Designing an antibody Fv against a DUF3263 domain-containing protein

The target is a DUF3263 domain-containing protein from an Acidimicrobiia bacterium.

Target sequence (residues cited without a prefix): MLTSLERSLLDFERWWWWLPGPKDRDIQVAFGFGAAHYYRLMRGLLDEPAAFAYDPLTVLRLRRVRERVAGSAARKVGDLR

Starting Fv (heavy chain H: and light chain L:, each numbered sequentially): VH: QVQLVQSGAEVKKPGSSVKVSCKASGGSISNGLISWVRQAPGQGLEWMGWIYAYYGLANYAQKFQGRVIITADESSNTAYMELNSLKSEDTAVYYCAKTPGYRDDGEYRPGGGFFPIWGQGTMVTVSS VL: DIVLTQTPLSLPVSLGDQASISCRSSQSVLSFLGTTFVHWYLQKPGQSPKLLIYKVSNRESGVPDRFSGSGSGTDFTLKISRVEAEDLGVYFCSQMTMPLEFTFGAGTKLELK

In silico complex, binder last:
Amino acid sequence: MLTSLERSLLDFERWWWWLPGPKDRDIQVAFGFGAAHYYRLMRGLLDEPAAFAYDPLTVLRLRRVRERVAGSAARKVGDLR
Amino acid sequence: QVQLVQSGAEVKKPGSSVKVSCKASGGSISNGLISWVRQAPGQGLEWMGWIYAYYGLANYAQKFQGRVIITADESSNTAYMELNSLKSEDTAVYYCAKTPGYRDDGEYRPGGGFFPIWGQGTMVTVSS
Amino acid sequence: DIVLTQTPLSLPVSLGDQASISCRSSQSVLSFLGTTFVHWYLQKPGQSPKLLIYKVSNRESGVPDRFSGSGSGTDFTLKISRVEAEDLGVYFCSQMTMPLEFTFGAGTKLELK
Repeated sequence: MLTSLERSLLDFERWWWWLPGPKDRDIQVAFGFGAAHYYRLMRGLLDEPAAFAYDPLTVLRLRRVRERVAGSAARKVGDLR
Repeated sequence: QVQLVQSGAEVKKPGSSVKVSCKASGGSISNGLISWVRQAPGQGLEWMGWIYAYYGLANYAQKFQGRVIITADESSNTAYMELNSLKSEDTAVYYCAKTPGYRDDGEYRPGGGFFPIWGQGTMVTVSS
Repeated sequence: DIVLTQTPLSLPVSLGDQASISCRSSQSVLSFLGTTFVHWYLQKPGQSPKLLIYKVSNRESGVPDRFSGSGSGTDFTLKISRVEAEDLGVYFCSQMTMPLEFTFGAGTKLELK
């Protein structure tokens, strides 16, 4: 069973996926804590069976991002609307 | 300058299936999402589902879950929508439409939640 | 399920008139970090829909400034300050719901009297 905070983290990822960012700023606005803390919580959450049950599409996307390749992005490229 | 070109009109019998193609040019189908939207004659727009080709993830409207399959082939830059167990109520123009897209932090993201680019539409007629 | 209700369904006008089209959501539209995912499309006869307004009030490139969008919560409005012949057609509002799904209004036909 996910905590209220854990659900909020997944909800943020689901909505933020559609936004231009920057993500670290938006994390601070949404949660009131820093990006390093956010990412630590997300790393622990991403492999929880309850997280997958709660939002399978978001969890699958985030797992595939983690597995694909670290560090290919620099600046944003494309249509940022 | 992304353009979406769809396959031609089809006439189908009830109980059969249809597979409509949507080929992109001027940009990759992996850059953003491709949605499928249909419009019955004289009616409004109805969203059916989307595909995120970059990671091979699809999402479907509840009404179509179990009957629709949306796929993509990155090598041909083409998305597909297959609708099974056709009924006369499925007679419609079927559109593919693309979100904005941008690359951020190793991921193509769909930007915006809206569709600036639409295919020309494919008429599918289901009749006995 | 979220329903977008457009009024009126038919809007007869004379060229040069101001037109106003309403889109109401059955549930309050979420604003996430200052972004509201409500959009407007125009479909002219025999054509695909074309994006006019995204995120409530932003005009797509090439859309004349006589088009404006506004709203929040459940109520959204598209206005045309001076209707021209090229503006005739069916207007659809759209919302991204549960950010994984999309919904359209039933449409408003803008037509000559």

All structures and binding changes described here are computational predictions rather than experimental observations.

1. What do L:Met96→Leu and L:Met98→Pro, both in CDR-L3, do to the starting design? Result: The variant is predicted to bind better and becomes the current lead. L:Leu96 keeps Trp18 but loses Trp15, while L:Pro98 rests against Arg14 and Trp15, where methionine only grazed Arg14. Either substitution could account for the gain.

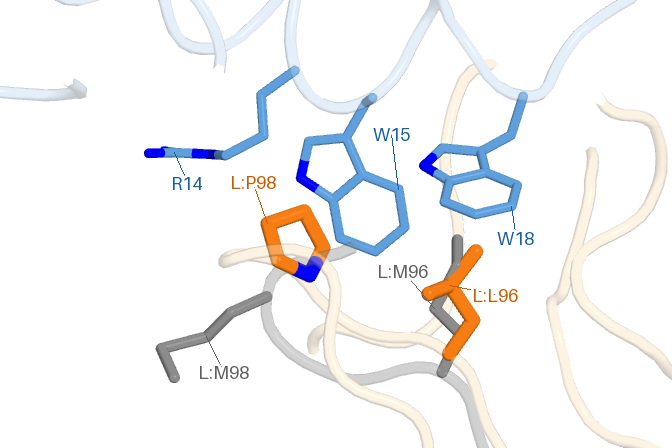
L:Met96→Leu and L:Met98→Pro beside Arg14, Trp15 and Trp18, with old side chains gray, new ones orange and target residues blue. These views use one predicted model apiece and draw its polar contacts as dashes; the description keeps to bonds found in a majority of the models.

2. How does the current lead respond to framework substitution L:Tyr54→Thr with L:Pro98→Asn? Result: Predicted binding is essentially unchanged, and the lead stays. L:Thr54 gives up the tyrosine's contact with Arg81, and L:Asn98 trades packing against Arg14 and Trp15 for a faint touch on Arg14. These contacts appear dispensable here.

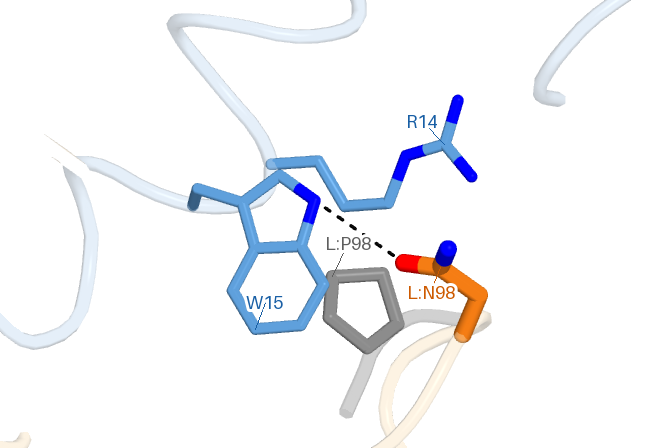
L:Pro98→Asn beside Arg14 and Trp15.

3. What follows from L:Ser31→Asp in CDR-L1 and L:Phe102→Val in CDR-L3? Result: Predicted binding is much weaker, so neither is kept. Position L:31 makes no stable target contact with either side chain. L:Phe102 lies against Trp18, which the smaller valine fails to hold, and H:Leu33 and H:Arg109 each lose a contact with Trp17. Lost aromatic packing is the likely cost, though the added charge may contribute.

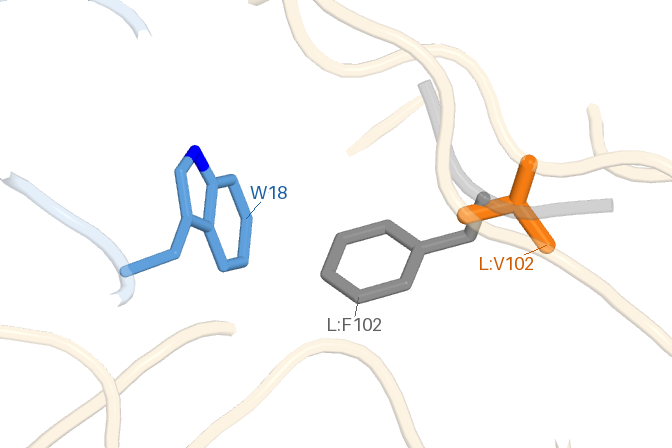
L:Phe102→Val beside Trp18.

4. What about H:Leu33→Gly in CDR-H1 with H:Asp104→Glu in CDR-H3? Result: The modelled interaction gets weaker, and the lead stands. H:Leu33 contacts Trp17 and Trp18, and glycine has no side chain to cover their rings. H:Glu104 leaves Lys76 and only brushes Trp16 and Lys23. Both losses may matter.

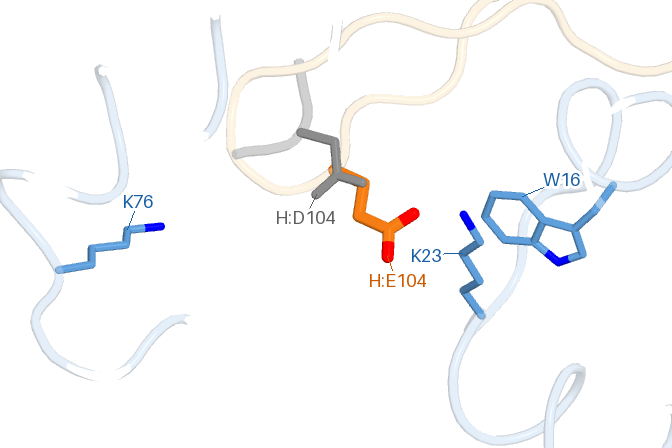
H:Asp104→Glu with Trp16, Lys23 and Lys76.

5. How do H:Leu33→Pro and, in CDR-L1, L:Leu30→Tyr fare? Result: This variant is predicted to bind worse and is set aside. Tyrosine firms up a marginal contact with Trp15, but proline, like glycine, loses Trp17 and Trp18. H:Tyr55 also shifts its packing from Arg64 to Trp17 and Arg61. Together, the two H:33 variants suggest that leucine's nonpolar reach is valuable.

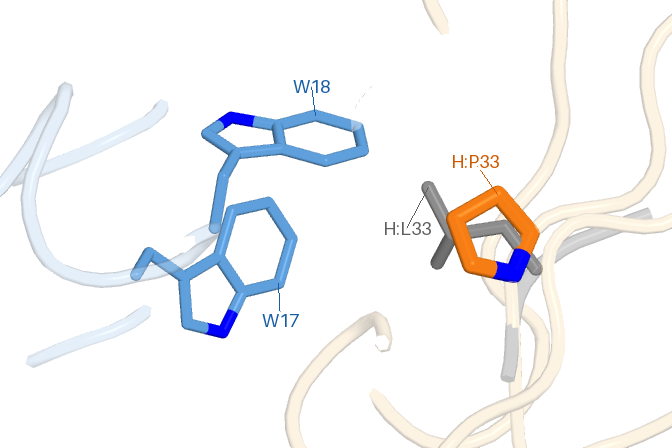
H:Leu33→Pro beside Trp17 and Trp18.

6. What happens with H:Tyr52→Val in CDR-H2 and L:Thr35→Met in CDR-L1? Result: Predicted binding is reduced, and the lead is retained. Valine keeps Trp17 but loses Arg61, and H:Leu33 slips off Trp17. Methionine adds Pro20 to the existing Leu19 contact. That extra packing may not repay the loss of a ring broad enough to span Trp17 and Arg61.

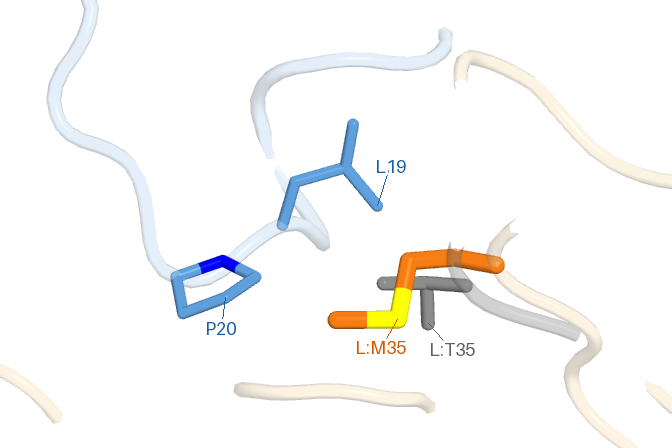
L:Thr35→Met beside Leu19 and Pro20.

7. What is the effect of H:Asp104→Glu and H:Asp105→Gly in CDR-H3? Result: Predicted binding is weaker, so both are dropped. Packing on Lys76 gives way to glancing contacts from H:Glu104, while H:105 only skims the target before and after. Glutamate may fit poorly, or glycine may loosen the loop, but these contacts do not settle the cause.

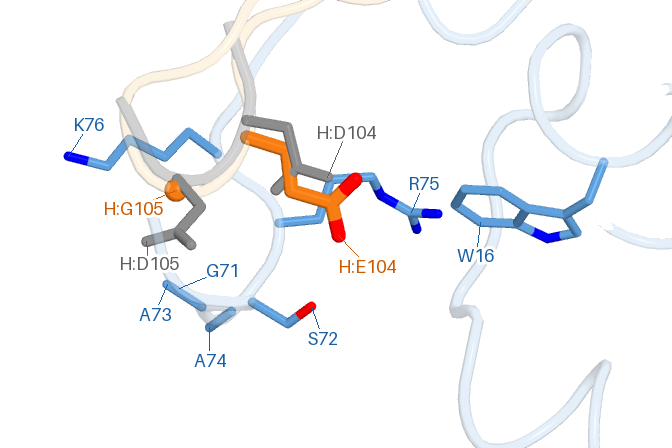
H:Asp104→Glu and H:Asp105→Gly with Trp16 and the stretch from Gly71 to Lys76.

8. What comes of H:Arg109→Phe in CDR-H3 with L:Ser31→Tyr? Result: The modelled interaction gets far weaker, and the lead stays. Phenylalanine still lies against Trp16 and Trp17 but cannot make arginine's hydrogen bonds to the backbone of Trp17 and Leu19. Their loss probably outweighs new contacts, including that of L:Tyr31 with Trp15.

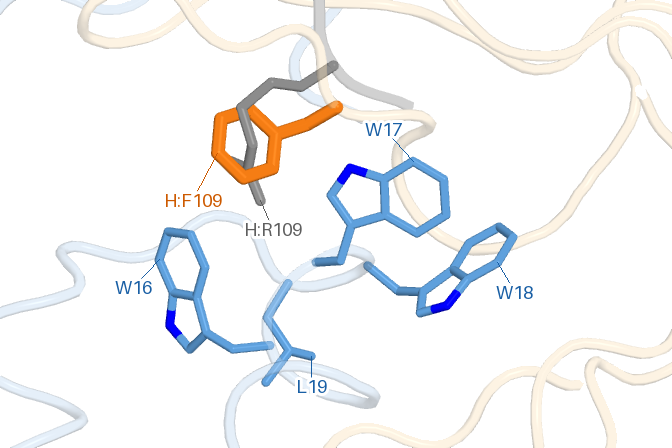
H:Arg109→Phe with Trp16, Trp17, Trp18 and Leu19.

9. How about H:Arg103→Gln in CDR-H3 and L:Thr97→Ile in CDR-L3? Result: Predicted binding is about the same, and neither is adopted. A backbone hydrogen bond between H:103 and Val77 disappears, and packing between L:97 and Trp15 becomes marginal. Neither contact seems essential.

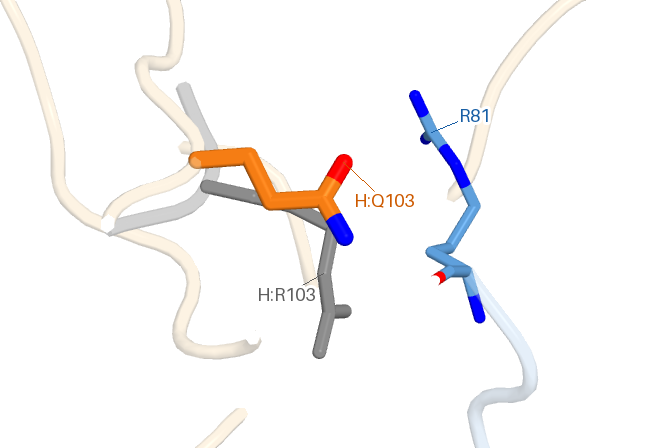
H:Arg103→Gln with Arg81, the old binder overlaid on the new pose.

10. What do H:Tyr102→Ile and H:Gly106→Tyr do in CDR-H3? Result: Predicted binding is improved, making this the current lead. H:Ile102 settles against Pro20, giving up a hydrogen bond to the Leu19 backbone and packing on Lys76, Gly78, Asp79 and Leu80 in the target's tail. H:Tyr106 lies against Arg68 and Val69, whereas glycine merely grazed Gly71. Covering this helix and Pro20 may be worth more than holding the tail.

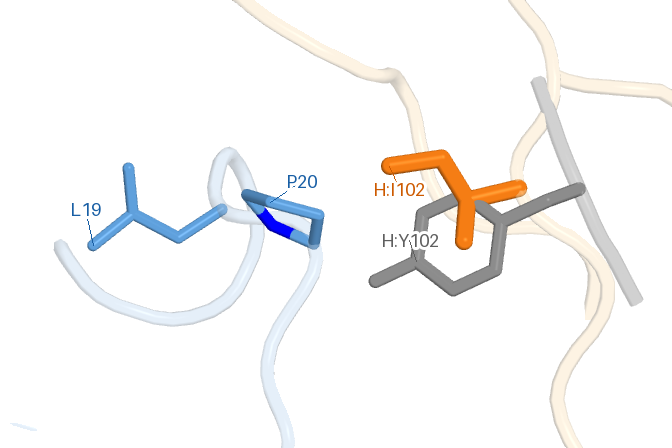
H:Tyr102→Ile with Leu19 and Pro20, the old binder overlaid on the new pose.

11. How does H:Arg109→Leu with L:Thr97→Trp compare? Result: The variant is predicted to bind far worse and is discarded. Leucine keeps only Trp16, losing Trp17 packing and the hydrogen bonds to the target backbone. H:Glu107 also loses its hydrogen bond to Trp17 and salt bridge with Arg61, while L:97 still contacts Trp15. As with phenylalanine, nonpolar bulk seems unable to replace arginine's hydrogen-bond donors.

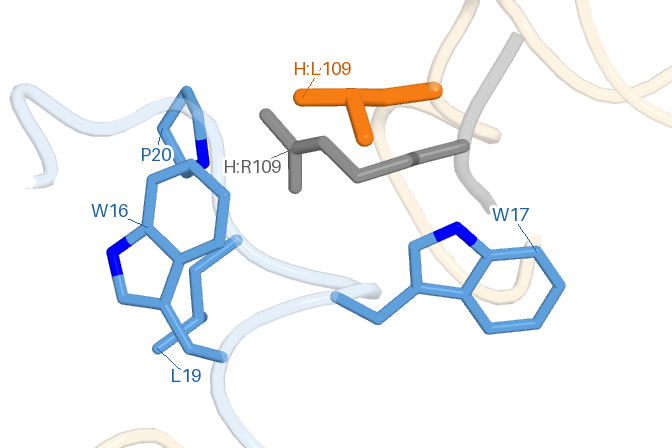
H:Arg109→Leu with Trp16, Trp17, Leu19 and Pro20.

12. What follows from H:Tyr106→Asp and, in CDR-L3, L:Glu101→Ser? Result: Predicted binding is weaker, and the lead holds. Aspartate loses the packing on Arg68 and Val69 and forms no lasting salt bridge in return. Serine removes only a faint Trp18 contact, so the missing ring is the likelier cause.

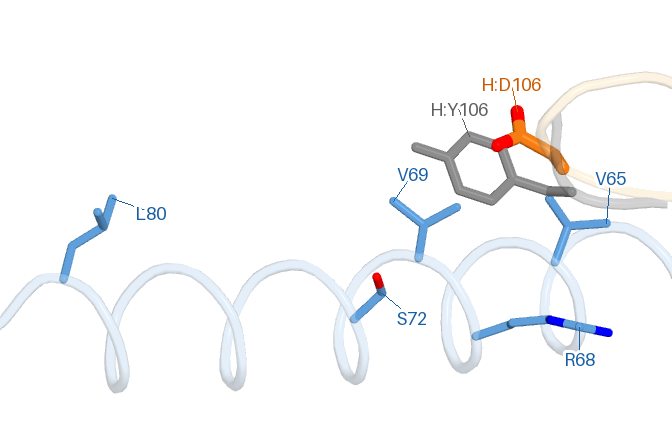
H:Tyr106→Asp with Val65, Arg68, Val69, Ser72 and Leu80.

13. What if L:Glu101→Ser is paired with H:Tyr54→Phe in CDR-H2? Result: Predicted binding is essentially unchanged, so the lead remains. Phenylalanine keeps the packing on Arg68 without tyrosine's hydrogen bond, suggesting that the hydroxyl is optional. L:Ser101 again loses the faint Trp18 contact, and its apparent tolerance points to H:Tyr106→Asp as the liability in variant 12.

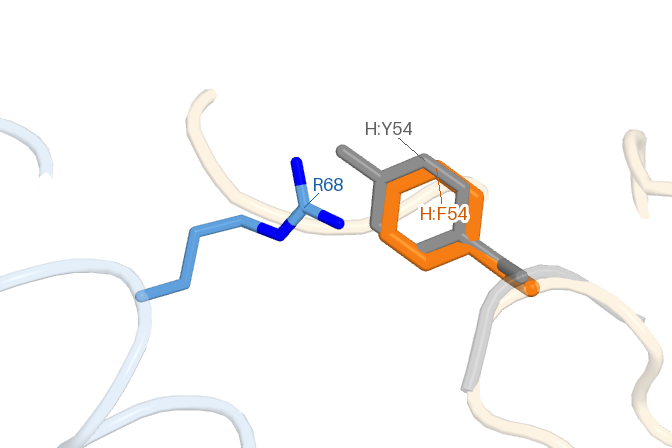
H:Tyr54→Phe beside Arg68.

14. What happens with H:Gly111→Leu in CDR-H3 and L:Pro99→Ser in CDR-L3? Result: The modelled interaction gets stronger, and the variant becomes the current lead. Where glycine only brushed Trp18, leucine covers Leu19 and Pro20. L:Ser99 and L:Pro98 give up packing on Arg14, which L:Leu100 takes over, and L:Leu96 regains Trp15. Burying more nonpolar surface plausibly helps, though the rearranged CDR-L3 contacts may share the credit.

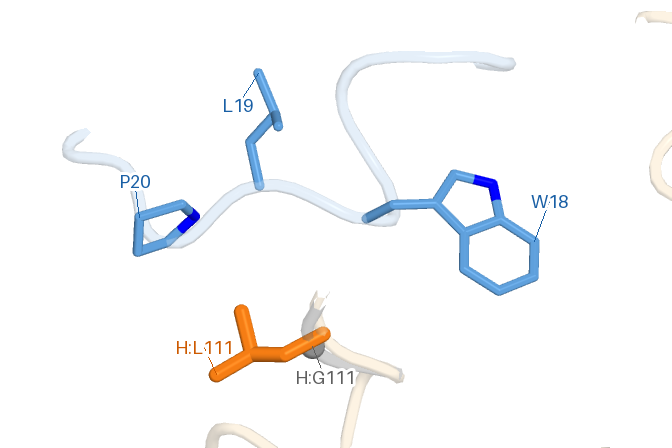
H:Gly111→Leu with Trp18, Leu19 and Pro20.

15. How do H:Trp50→Leu and H:Leu57→Ala in CDR-H2 fare? Result: Predicted binding is greatly reduced, and neither is kept. H:Leu50 loses the target's Trp17 and Leu57, and H:Ala57 no longer packs against Arg61 and Arg64. H:Leu33 and L:Leu100 also lose Trp17, and H:Tyr52 loses Arg61. Shrinking both side chains probably loosens the whole patch.

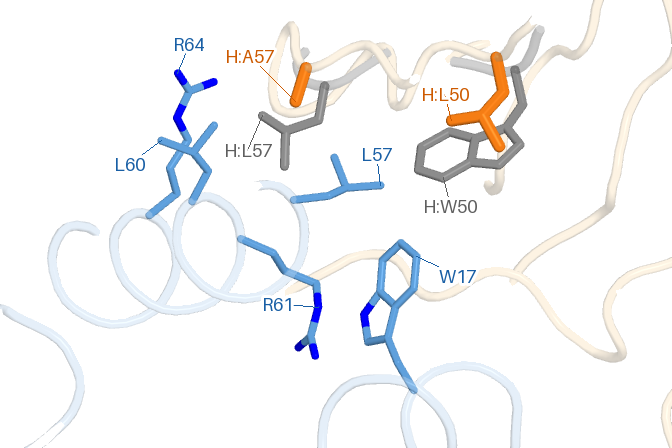
H:Trp50→Leu and H:Leu57→Ala with target residues Trp17, Leu57, Leu60, Arg61 and Arg64.

The best design overall is variant 14, which is predicted to bind far better than the start and has a confidently modelled interface. It carries H:Tyr102→Ile, H:Gly106→Tyr, H:Gly111→Leu, L:Met96→Leu, L:Met98→Pro and L:Pro99→Ser.

Final sequence: VH: QVQLVQSGAEVKKPGSSVKVSCKASGGSISNGLISWVRQAPGQGLEWMGWIYAYYGLANYAQKFQGRVIITADESSNTAYMELNSLKSEDTAVYYCAKTPGIRDDYEYRPLGGFFPIWGQGTMVTVSS VL: DIVLTQTPLSLPVSLGDQASISCRSSQSVLSFLGTTFVHWYLQKPGQSPKLLIYKVSNRESGVPDRFSGSGSGTDFTLKISRVEAEDLGVYFCSQLTPSLEFTFGAGTKLELK

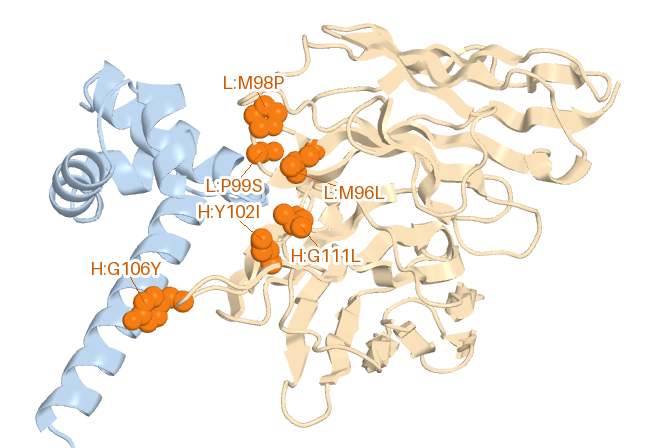
The final complex, with the target pale blue, the binder pale orange and side chains that differ from the start as orange spheres.

For this target, the predictions favor large nonpolar side chains around the stretch from Trp15 to Pro20. H:Leu33, H:Trp50, H:Tyr52 and L:Phe102 cover Trp17 and Trp18, while H:Ile102 and H:Leu111 extend the cover to Leu19 and Pro20. L:Phe32 and L:Phe37 also line this stretch but remain untested. Within this nonpolar patch, the predictions favor arginine at H:109, which hydrogen-bonds to the target backbone. Along the helix from Arg61 to Val69, they favor leucine at H:57 and tyrosine at H:106, alongside the salt bridge from H:Glu107.

Because the substitutions come in pairs, these preferences are inferences. Contacts with the target's tail and the hydroxyl of H:Tyr54 look expendable. The predictions argue against shrinking the side chains around Trp17 and Trp18, making H:109 nonpolar, or placing aspartate at H:106, and more tentatively against glutamate at H:104.